Nanobody Design Against a DUF6922 Domain-Containing Protein

Target, a DUF6922 domain-containing protein from Bacteroidota: MHKGSHFIRSINPHLFWDVDISRLDAFRSRRLVIERVFSLGNTDEIRRVLKFYGKEEIIHILTNLNYLDKKTLNFAATLLHVPKEKFKCTIRKQSTPPHWDY

Starting nanobody, numbered sequentially along the chain: QVQLVETGGGLVQAGGSLRLSCAASGNISEIDLMGWYRQAPGKQRELVAAILSDGITDYADSVQGRFTISRDNAKNAVYLQMNSLTPEDTAVYFCNAFIIYTGDFWDLDEYWGQGTQVTVSS

Predicted complex (target, then binder):
């Protein structure tokens, strides 16, 4: 069993309700894995993804996401020593309001 | 290198309290994430509580409301106040520290203490 397969199986499968976890690949699916763990995982799961992927890759992926909720953004910015202004999700077009409510 | 030393474990009766302490020593930068894990016989090590350098906390559901984690950043120390203890809390408790380096040369380091036994008798 590859280290990536062992790593994927060590994550709470409830985080990946919409996919067959046996088809997740730690490398090819890394954006999905990192996003879900930081958004929905506990600090142990966040610690595990940090150890597996490393600081640079996690910062790269998180800062390039179009959306992160406020709690996840604050946590990630503090933990990773990255100013919130570096996250793409904080950069919105000033003249492009939401077209729809709710 | 960083060394973590746990203190405060012991034997206590159900309903009692203990306070665990963990101090980091060595040539260290500020520690980003500190926490407590526990491992009961025959079980996997599990998160109990964690605290970020700015005070944000995370607790396992089984200890929420009974345990309180806190830290002293100047001392690189973390504490776990454990109230309303039950026999199910019996385990070896491990301190964990996570350092995320600024810059490109090193990515991160993780350290574990040797553990301290907590035994809760009925």
């Amino acid at each position: 069993m590859h280290k990536g397969s062992h790593f994927i199986r060590s994550i709470n499968p409830h985080l990946f309700w919409d996919v067959d976890i046996s088809r997740l690949d730690a490398f090819r699916s890394r954006r999905l894995v990192i996003e879900r763990v930081f958004s929905l995982g506990n600090t142990d799961e966040i610690r595990r993804v940090l150890k597996f992927y490393g600081k640079e890759e996690i910062i790269h992926i998180l800062t390039n996401l179009n959306y992160l909720d406020k709690k996840t953004l604050n946590f990630a910015a503090t933990l990773l020593h990255v100013p919130k202004e570096k996250f793409k999700c904080t950069i919105r077009k000033q003249s492009t309001p939401p077209h729809w409510d709710y | 290198q960083v060394q973590l030393v746990e203190t405060g474990g012991g034997l206590v009766q159900a309903g009692g309290s203990l306070r665990l302490s963990c101090a980091a020593s060595g040539n260290i930068s500020e520690i980003d994430l500190m926490g407590w894990y526990r491992q009961a016989p025959g079980k996997q090590r599990e998160l109990v509580a964690a605290i970020l350098s700015d005070g944000i906390t995370d607790y396992a559901d089984s200890v929420q409301g009974r345990f309180t984690i806190s830290r002293d950043n100047a001392k690189n120390a973390v504490y776990l106040q454990m109230n309303s203890l039950t026999p199910e809390d019996t385990a070896v408790y491990f301190c964990n520290a996570f350092i995320i380096y600024t810059g490109d040369f090193w990515d991160l380091d993780e350290y574990w203490g040797q553990g301290t036994q907590v035994t809760v008798s009925s």

All structures and effects on binding described here are model predictions, not laboratory measurements.

1. Problem: Does I100V leave predicted affinity intact? Solution: No, it drops sharply. Ile100, in the binder's CDR3 loop, rests against target Lys55, Leu79 and His81, but the valine variant cannot be docked reliably. The contacts do not explain why one methyl group matters so much here.

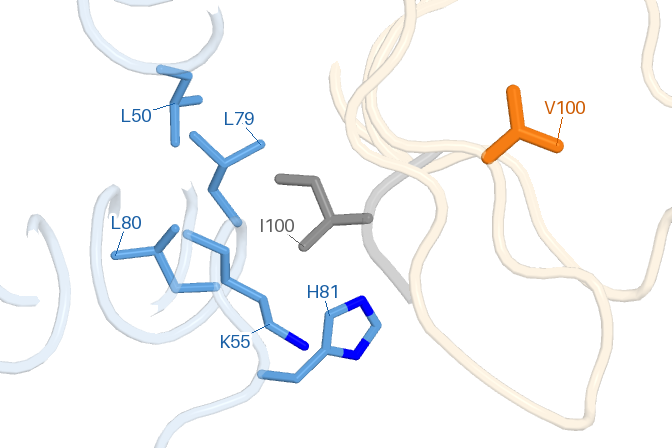
I100V on the parent's pose near target Lys55, Leu79 and His81, with the old side chain gray, the new orange and target residues blue. In every panel, a dashed line is a polar contact in that particular model; the description keeps to bonds found in a majority of the models.

2. Problem: Is A50L+L52Y+I100T+D107F a predicted gain, loss or wash? Solution: A large loss, with no trustworthy pose. In the parent's CDR2, Ala50 meets target Thr43, and Leu52 covers target Phe75, Thr78 and Leu79. Larger residues may crowd this patch, but the two CDR3 swaps could also be responsible.

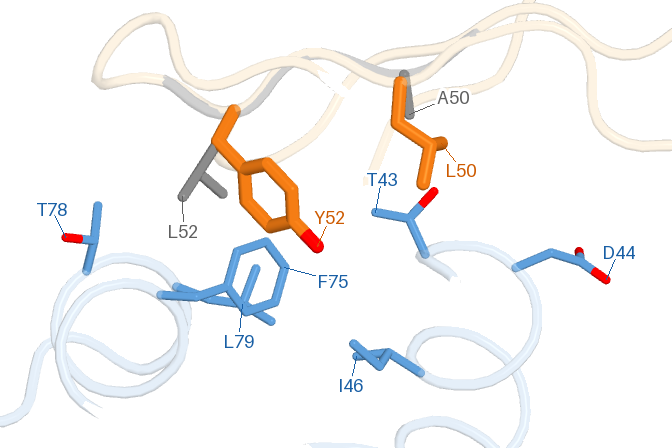
L52Y and A50L on the parent's pose near target Thr43, Phe75, Thr78 and Leu79.

3. Problem: Would D104R be worth keeping? Solution: No, predicted binding declines. Asp104 in CDR3 has no lasting target contact. Arg104 forms a salt bridge with target Glu45, but the binder sits differently, so the reversed charge may favor a poorer arrangement.

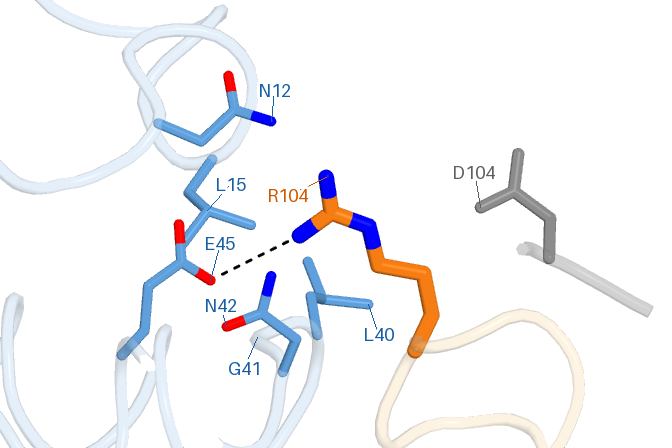
D104R near target Asn42 and Glu45, with the parent laid onto the new pose.

4. Problem: Does the model sort W106D as stronger, weaker or unchanged? Solution: Stronger, and it becomes the parent. Trp106 in CDR3 only grazes target Lys55, whereas Asp106 lies against both Lys55 and Glu56. A small polar residue plausibly suits this charged edge better than a bulky ring, although no salt bridge appears.

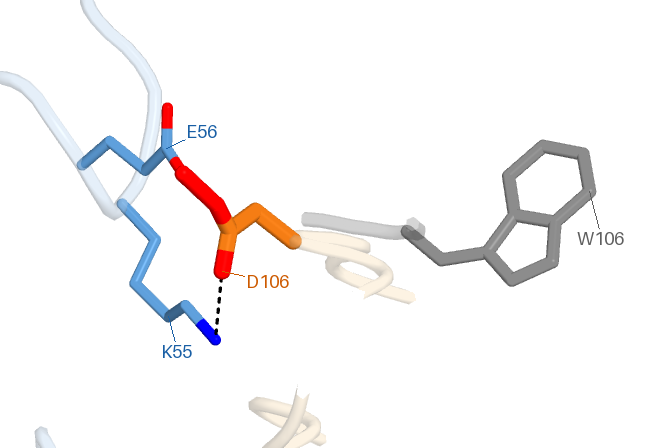
W106D beside target Lys55 and Glu56.

5. Problem: Does predicted affinity survive D54Y+I100S+L108F+E110D? Solution: No, it falls steeply and the pose changes. Binder residue 54 trades its hydrogen bond with target Thr78 for contact with Glu56, Glu57 and His60. Ser100 moves to target Arg31, Phe108 loses touch, and Asp110 pairs with target Arg28 instead of Arg47 and Lys51. No single swap can be blamed.

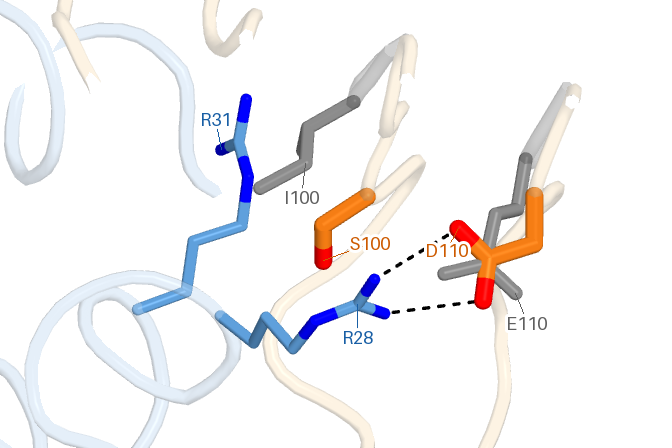
I100S and E110D near target Arg28 and Arg31, with the parent laid onto the new pose.

6. Problem: Quick check on S53A+N96L+I100T+T102N: predicted gain, loss or wash? Solution: A heavy loss, without a dependable pose. Binder Ser53 and Asn96 only brush the target, while Thr102 contacts its His81. Ile100 reaches target Leu50 and Leu79 in this parent, so a polar threonine may fit poorly, though that swap is not isolated.

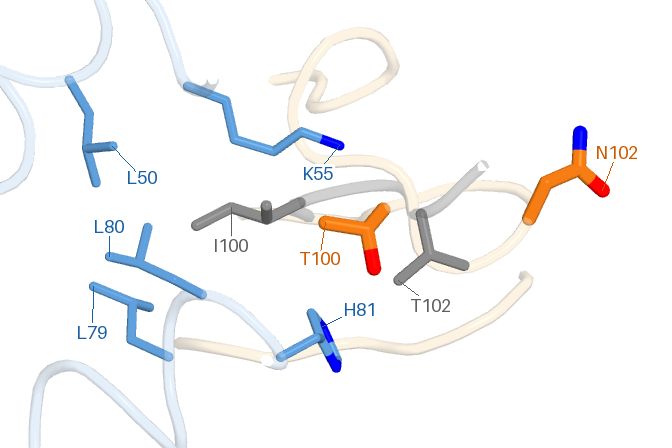
I100T and T102N on the parent's pose near target Leu50, Leu79 and His81.

7. Problem: If S53N+D54S+F98G+T102V were adopted, would it help? Solution: No, modelled binding weakens and the binder shifts. Phe98 in CDR3 lies across target Arg47, Leu50 and Lys51, and glycine has no side chain to replace it. Binder residues 54 and 102 also lose target Thr78 and His81, respectively, so the cause may be shared.

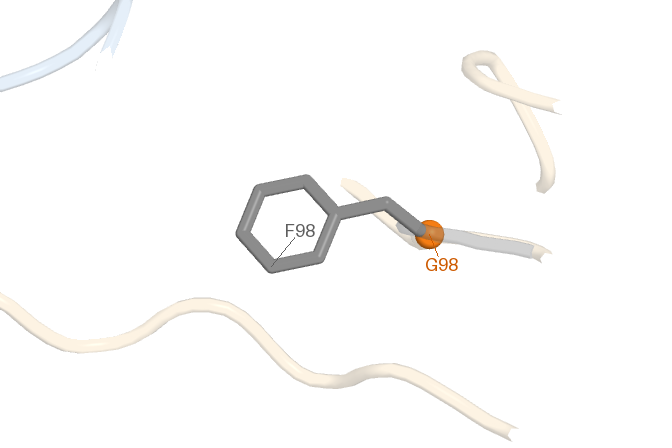
F98G, with the parent laid onto the new pose and no target residue close enough to draw.

8. Problem: Which bin fits D54E+F98P: stronger, weaker or no change? Solution: Much weaker in the prediction, with no credible pose. Proline removes the binder's Phe98 ring and constrains the backbone, while the longer Glu54 may miss the hydrogen bond to target Thr78. Either could contribute.

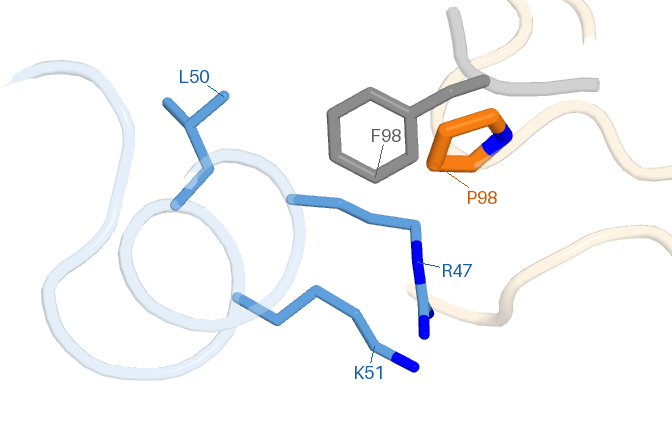
F98P on the parent's pose near target Arg47, Leu50 and Lys51.

9. Problem: Does A50G+E110A preserve computed affinity? Solution: No, it plunges, and the docking is uncertain. Alanine cannot make the salt bridges that CDR3's Glu110 forms with target Arg47 and Lys51. That is a likely cost, but Gly50 also gives up the methyl group facing target Thr43.

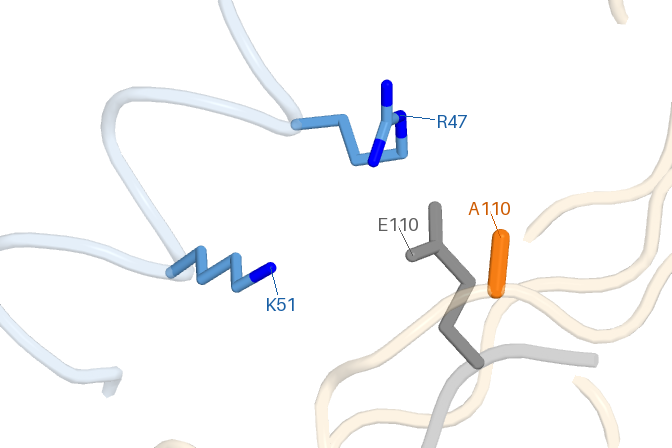
E110A beside target Arg47 and Lys51.

10. Problem: Gain, loss or wash for D32T? Solution: A large predicted loss. Asp32 in CDR1 hydrogen-bonds to target His81, while Thr32 bonds to the backbone of target Leu79. Binder Glu30 picks up His81, but Ile100 and Tyr101 lose their backbone hydrogen bonds to target His81 and Lys55. Asp32 therefore seems to help keep CDR3 seated.

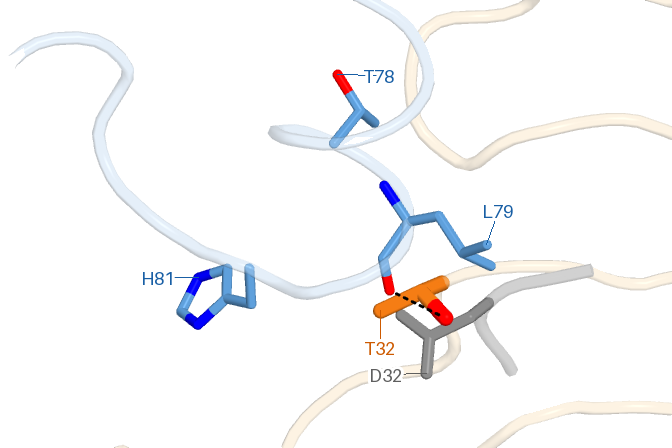
D32T near target Thr78, Leu79 and His81.

11. Problem: Is F98V+F105Q worth adopting? Solution: No, binding is expected to decline. Val98 retains target Arg47 but no longer reaches Leu50 or Lys51, and Gln105 loses a faint contact with target Lys55. Binder Trp112 gains contact with Arg47, yet the smaller side chain at 98 probably leaves too much uncovered.

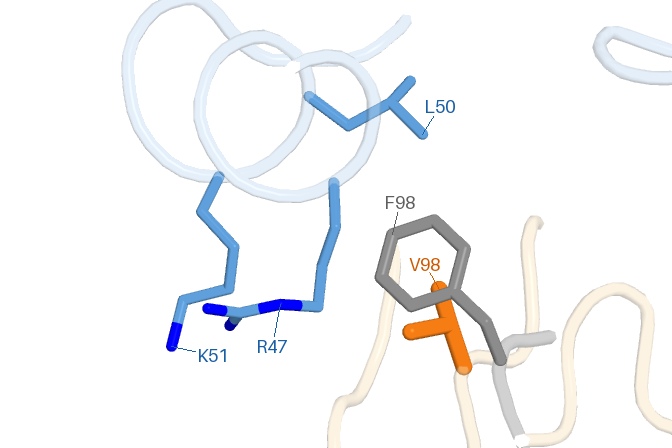
F98V beside target Arg47, Leu50 and Lys51.

12. Problem: Sort I56T+Y101G+L108V+E110D: stronger, weaker or unchanged? Solution: Predicted stronger, so all four swaps carry forward. Asp110 keeps both salt bridges, and Val108 contacts target Lys51 where leucine met Leu50. Gly101 still hydrogen-bonds to target Lys55 through its backbone, and Thr56 remains peripheral. Binder Ile100 even loses its bond to target His81, so the contacts do not pinpoint the gain.

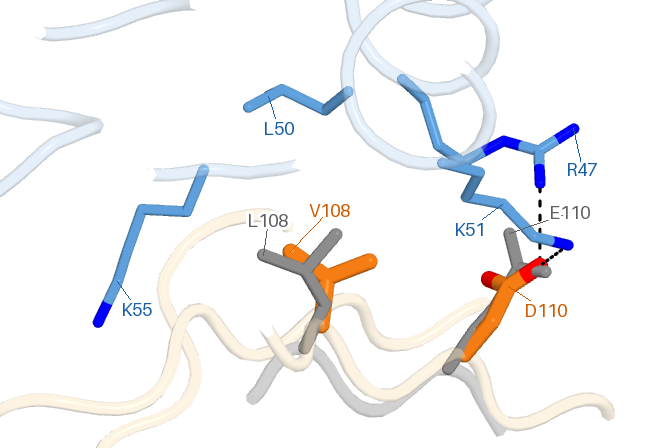
E110D and L108V near target Arg47, Leu50 and Lys51.

13. Problem: Does A50S+L52M+I100W+D104Y leave modelled affinity intact? Solution: No, it drops greatly. Ser50 adds a hydrogen bond to target Thr43, and Trp100 adds one to the backbone of target Leu79. Met52 keeps leucine's partners, and Tyr104 stays off the interface. Binder Leu33 loses Thr43, but that hardly explains so large a decline.

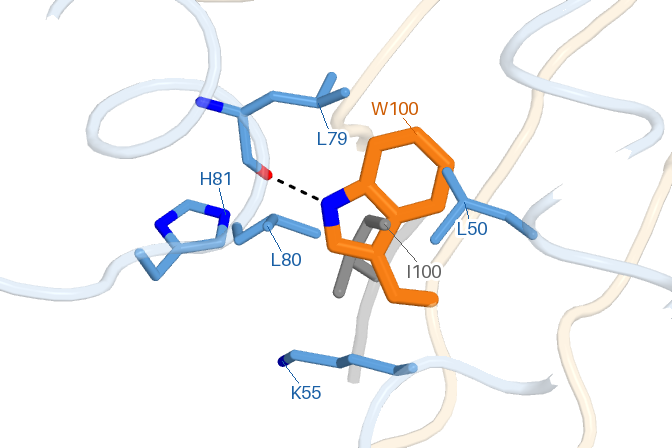
I100W near target Leu50, Lys55, Leu79 and His81.

14. Problem: Is F98Y a computed gain, loss or wash? Solution: A large loss. Tyr98 still covers target Arg47, Leu50 and Lys51, but binder Leu33 loses target Thr43 and binder Ile100 loses Leu50. The added hydroxyl may be hard to accommodate, nudging neighboring contacts apart.

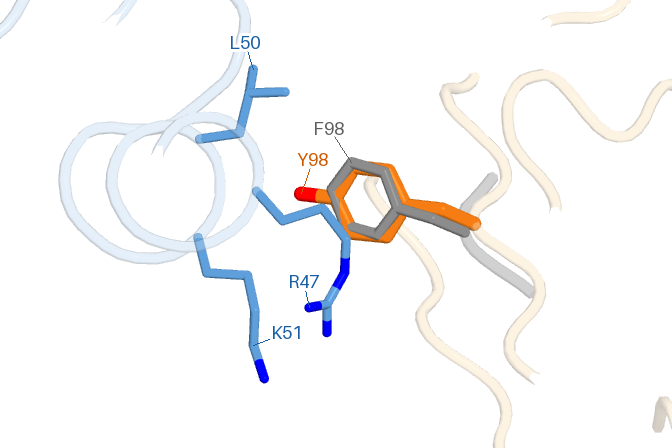
F98Y beside target Arg47, Leu50 and Lys51.

15. Problem: Would D32I+G103L+F105D+D110R earn a place? Solution: No, predicted binding declines severely and no reliable pose emerges. Arg110 would put a positive charge against target Arg47 and Lys51, and Ile32 cannot replace the side-chain hydrogen bond to target His81. Both are plausible causes, though neither is separated from the swaps at 103 and 105.

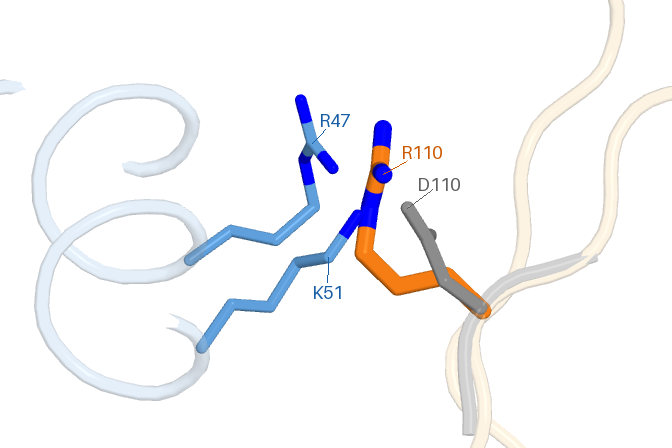
D110R on the parent's pose near target Arg47 and Lys51.

16. Problem: Into which bin does I100V+G101R fall: stronger, weaker or no change? Solution: Stronger by prediction, making it the parent. Val100 gives up target Leu50, keeps Lys55 and Leu79, and gains Leu80 and His81, including a backbone hydrogen bond to the latter. Arg101 keeps the backbone bond to Lys55. Since I100V alone is costly in step 1, its effect apparently depends on the surrounding loop.

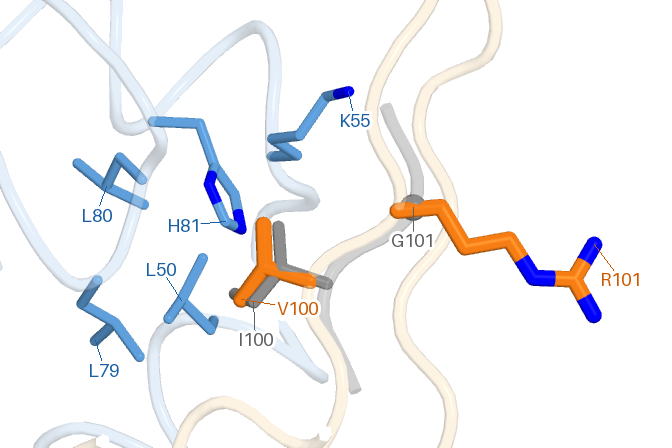
I100V and G101R near target Lys55, Leu79, Leu80 and His81.

17. Problem: Does R101N leave predicted affinity intact? Solution: Yes, it is about the same, and the parent stays. Asn101 makes the same backbone hydrogen bond to target Lys55, suggesting that arginine's charge is not needed.

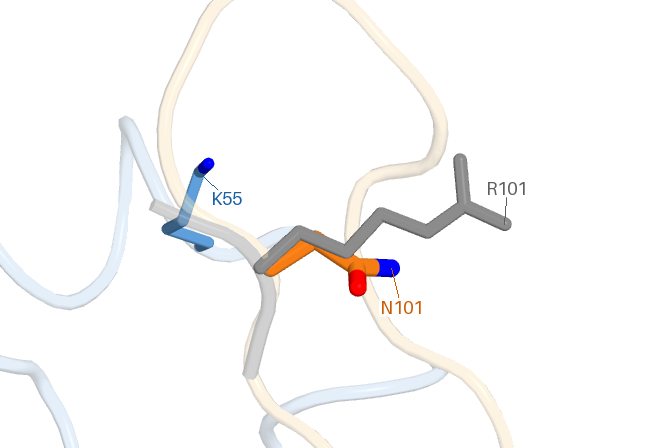
R101N beside target Lys55.

The best design comes from step 16 and carries I56T+I100V+Y101R+W106D+L108V+E110D relative to the start. It is predicted to bind far better, with a confidently modelled interface.

Final nanobody: QVQLVETGGGLVQAGGSLRLSCAASGNISEIDLMGWYRQAPGKQRELVAAILSDGTTDYADSVQGRFTISRDNAKNAVYLQMNSLTPEDTAVYFCNAFIVRTGDFDDVDDYWGQGTQVTVSS

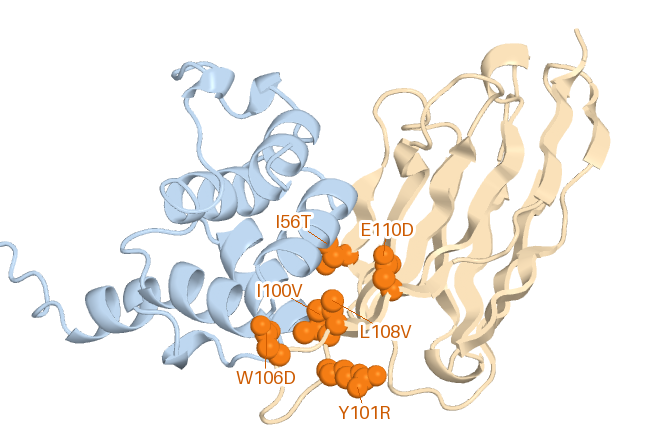
The final complex, with the target pale blue, the binder pale orange and side chains that differ from the start as orange spheres.

Against this target, the predictions favor an acidic residue at binder position 110 to pair with target Arg47 and Lys51, and phenylalanine at 98 to cover those residues and Leu50. They favor Asp32 facing target His81 and a branched hydrophobic residue at 100 beside target Leu79, with valine preferred only in the remodelled loop. Position 101 binds through its backbone and accepts varied side chains, while aspartate is preferred to tryptophan at 106.

The favored design also retains Leu52 on target Phe75, Thr78 and Leu79, Ala50 and Asp58 at target Thr43, and framework Tyr37 hydrogen-bonded to target Asp44 and Arg47, though none is tested alone. The predictions argue most directly against threonine at 32, tyrosine at 98 and arginine at 104. Combined swaps also caution against shrinking residue 98, putting polar or very bulky residues at 100, and removing or reversing the negative charge at 110.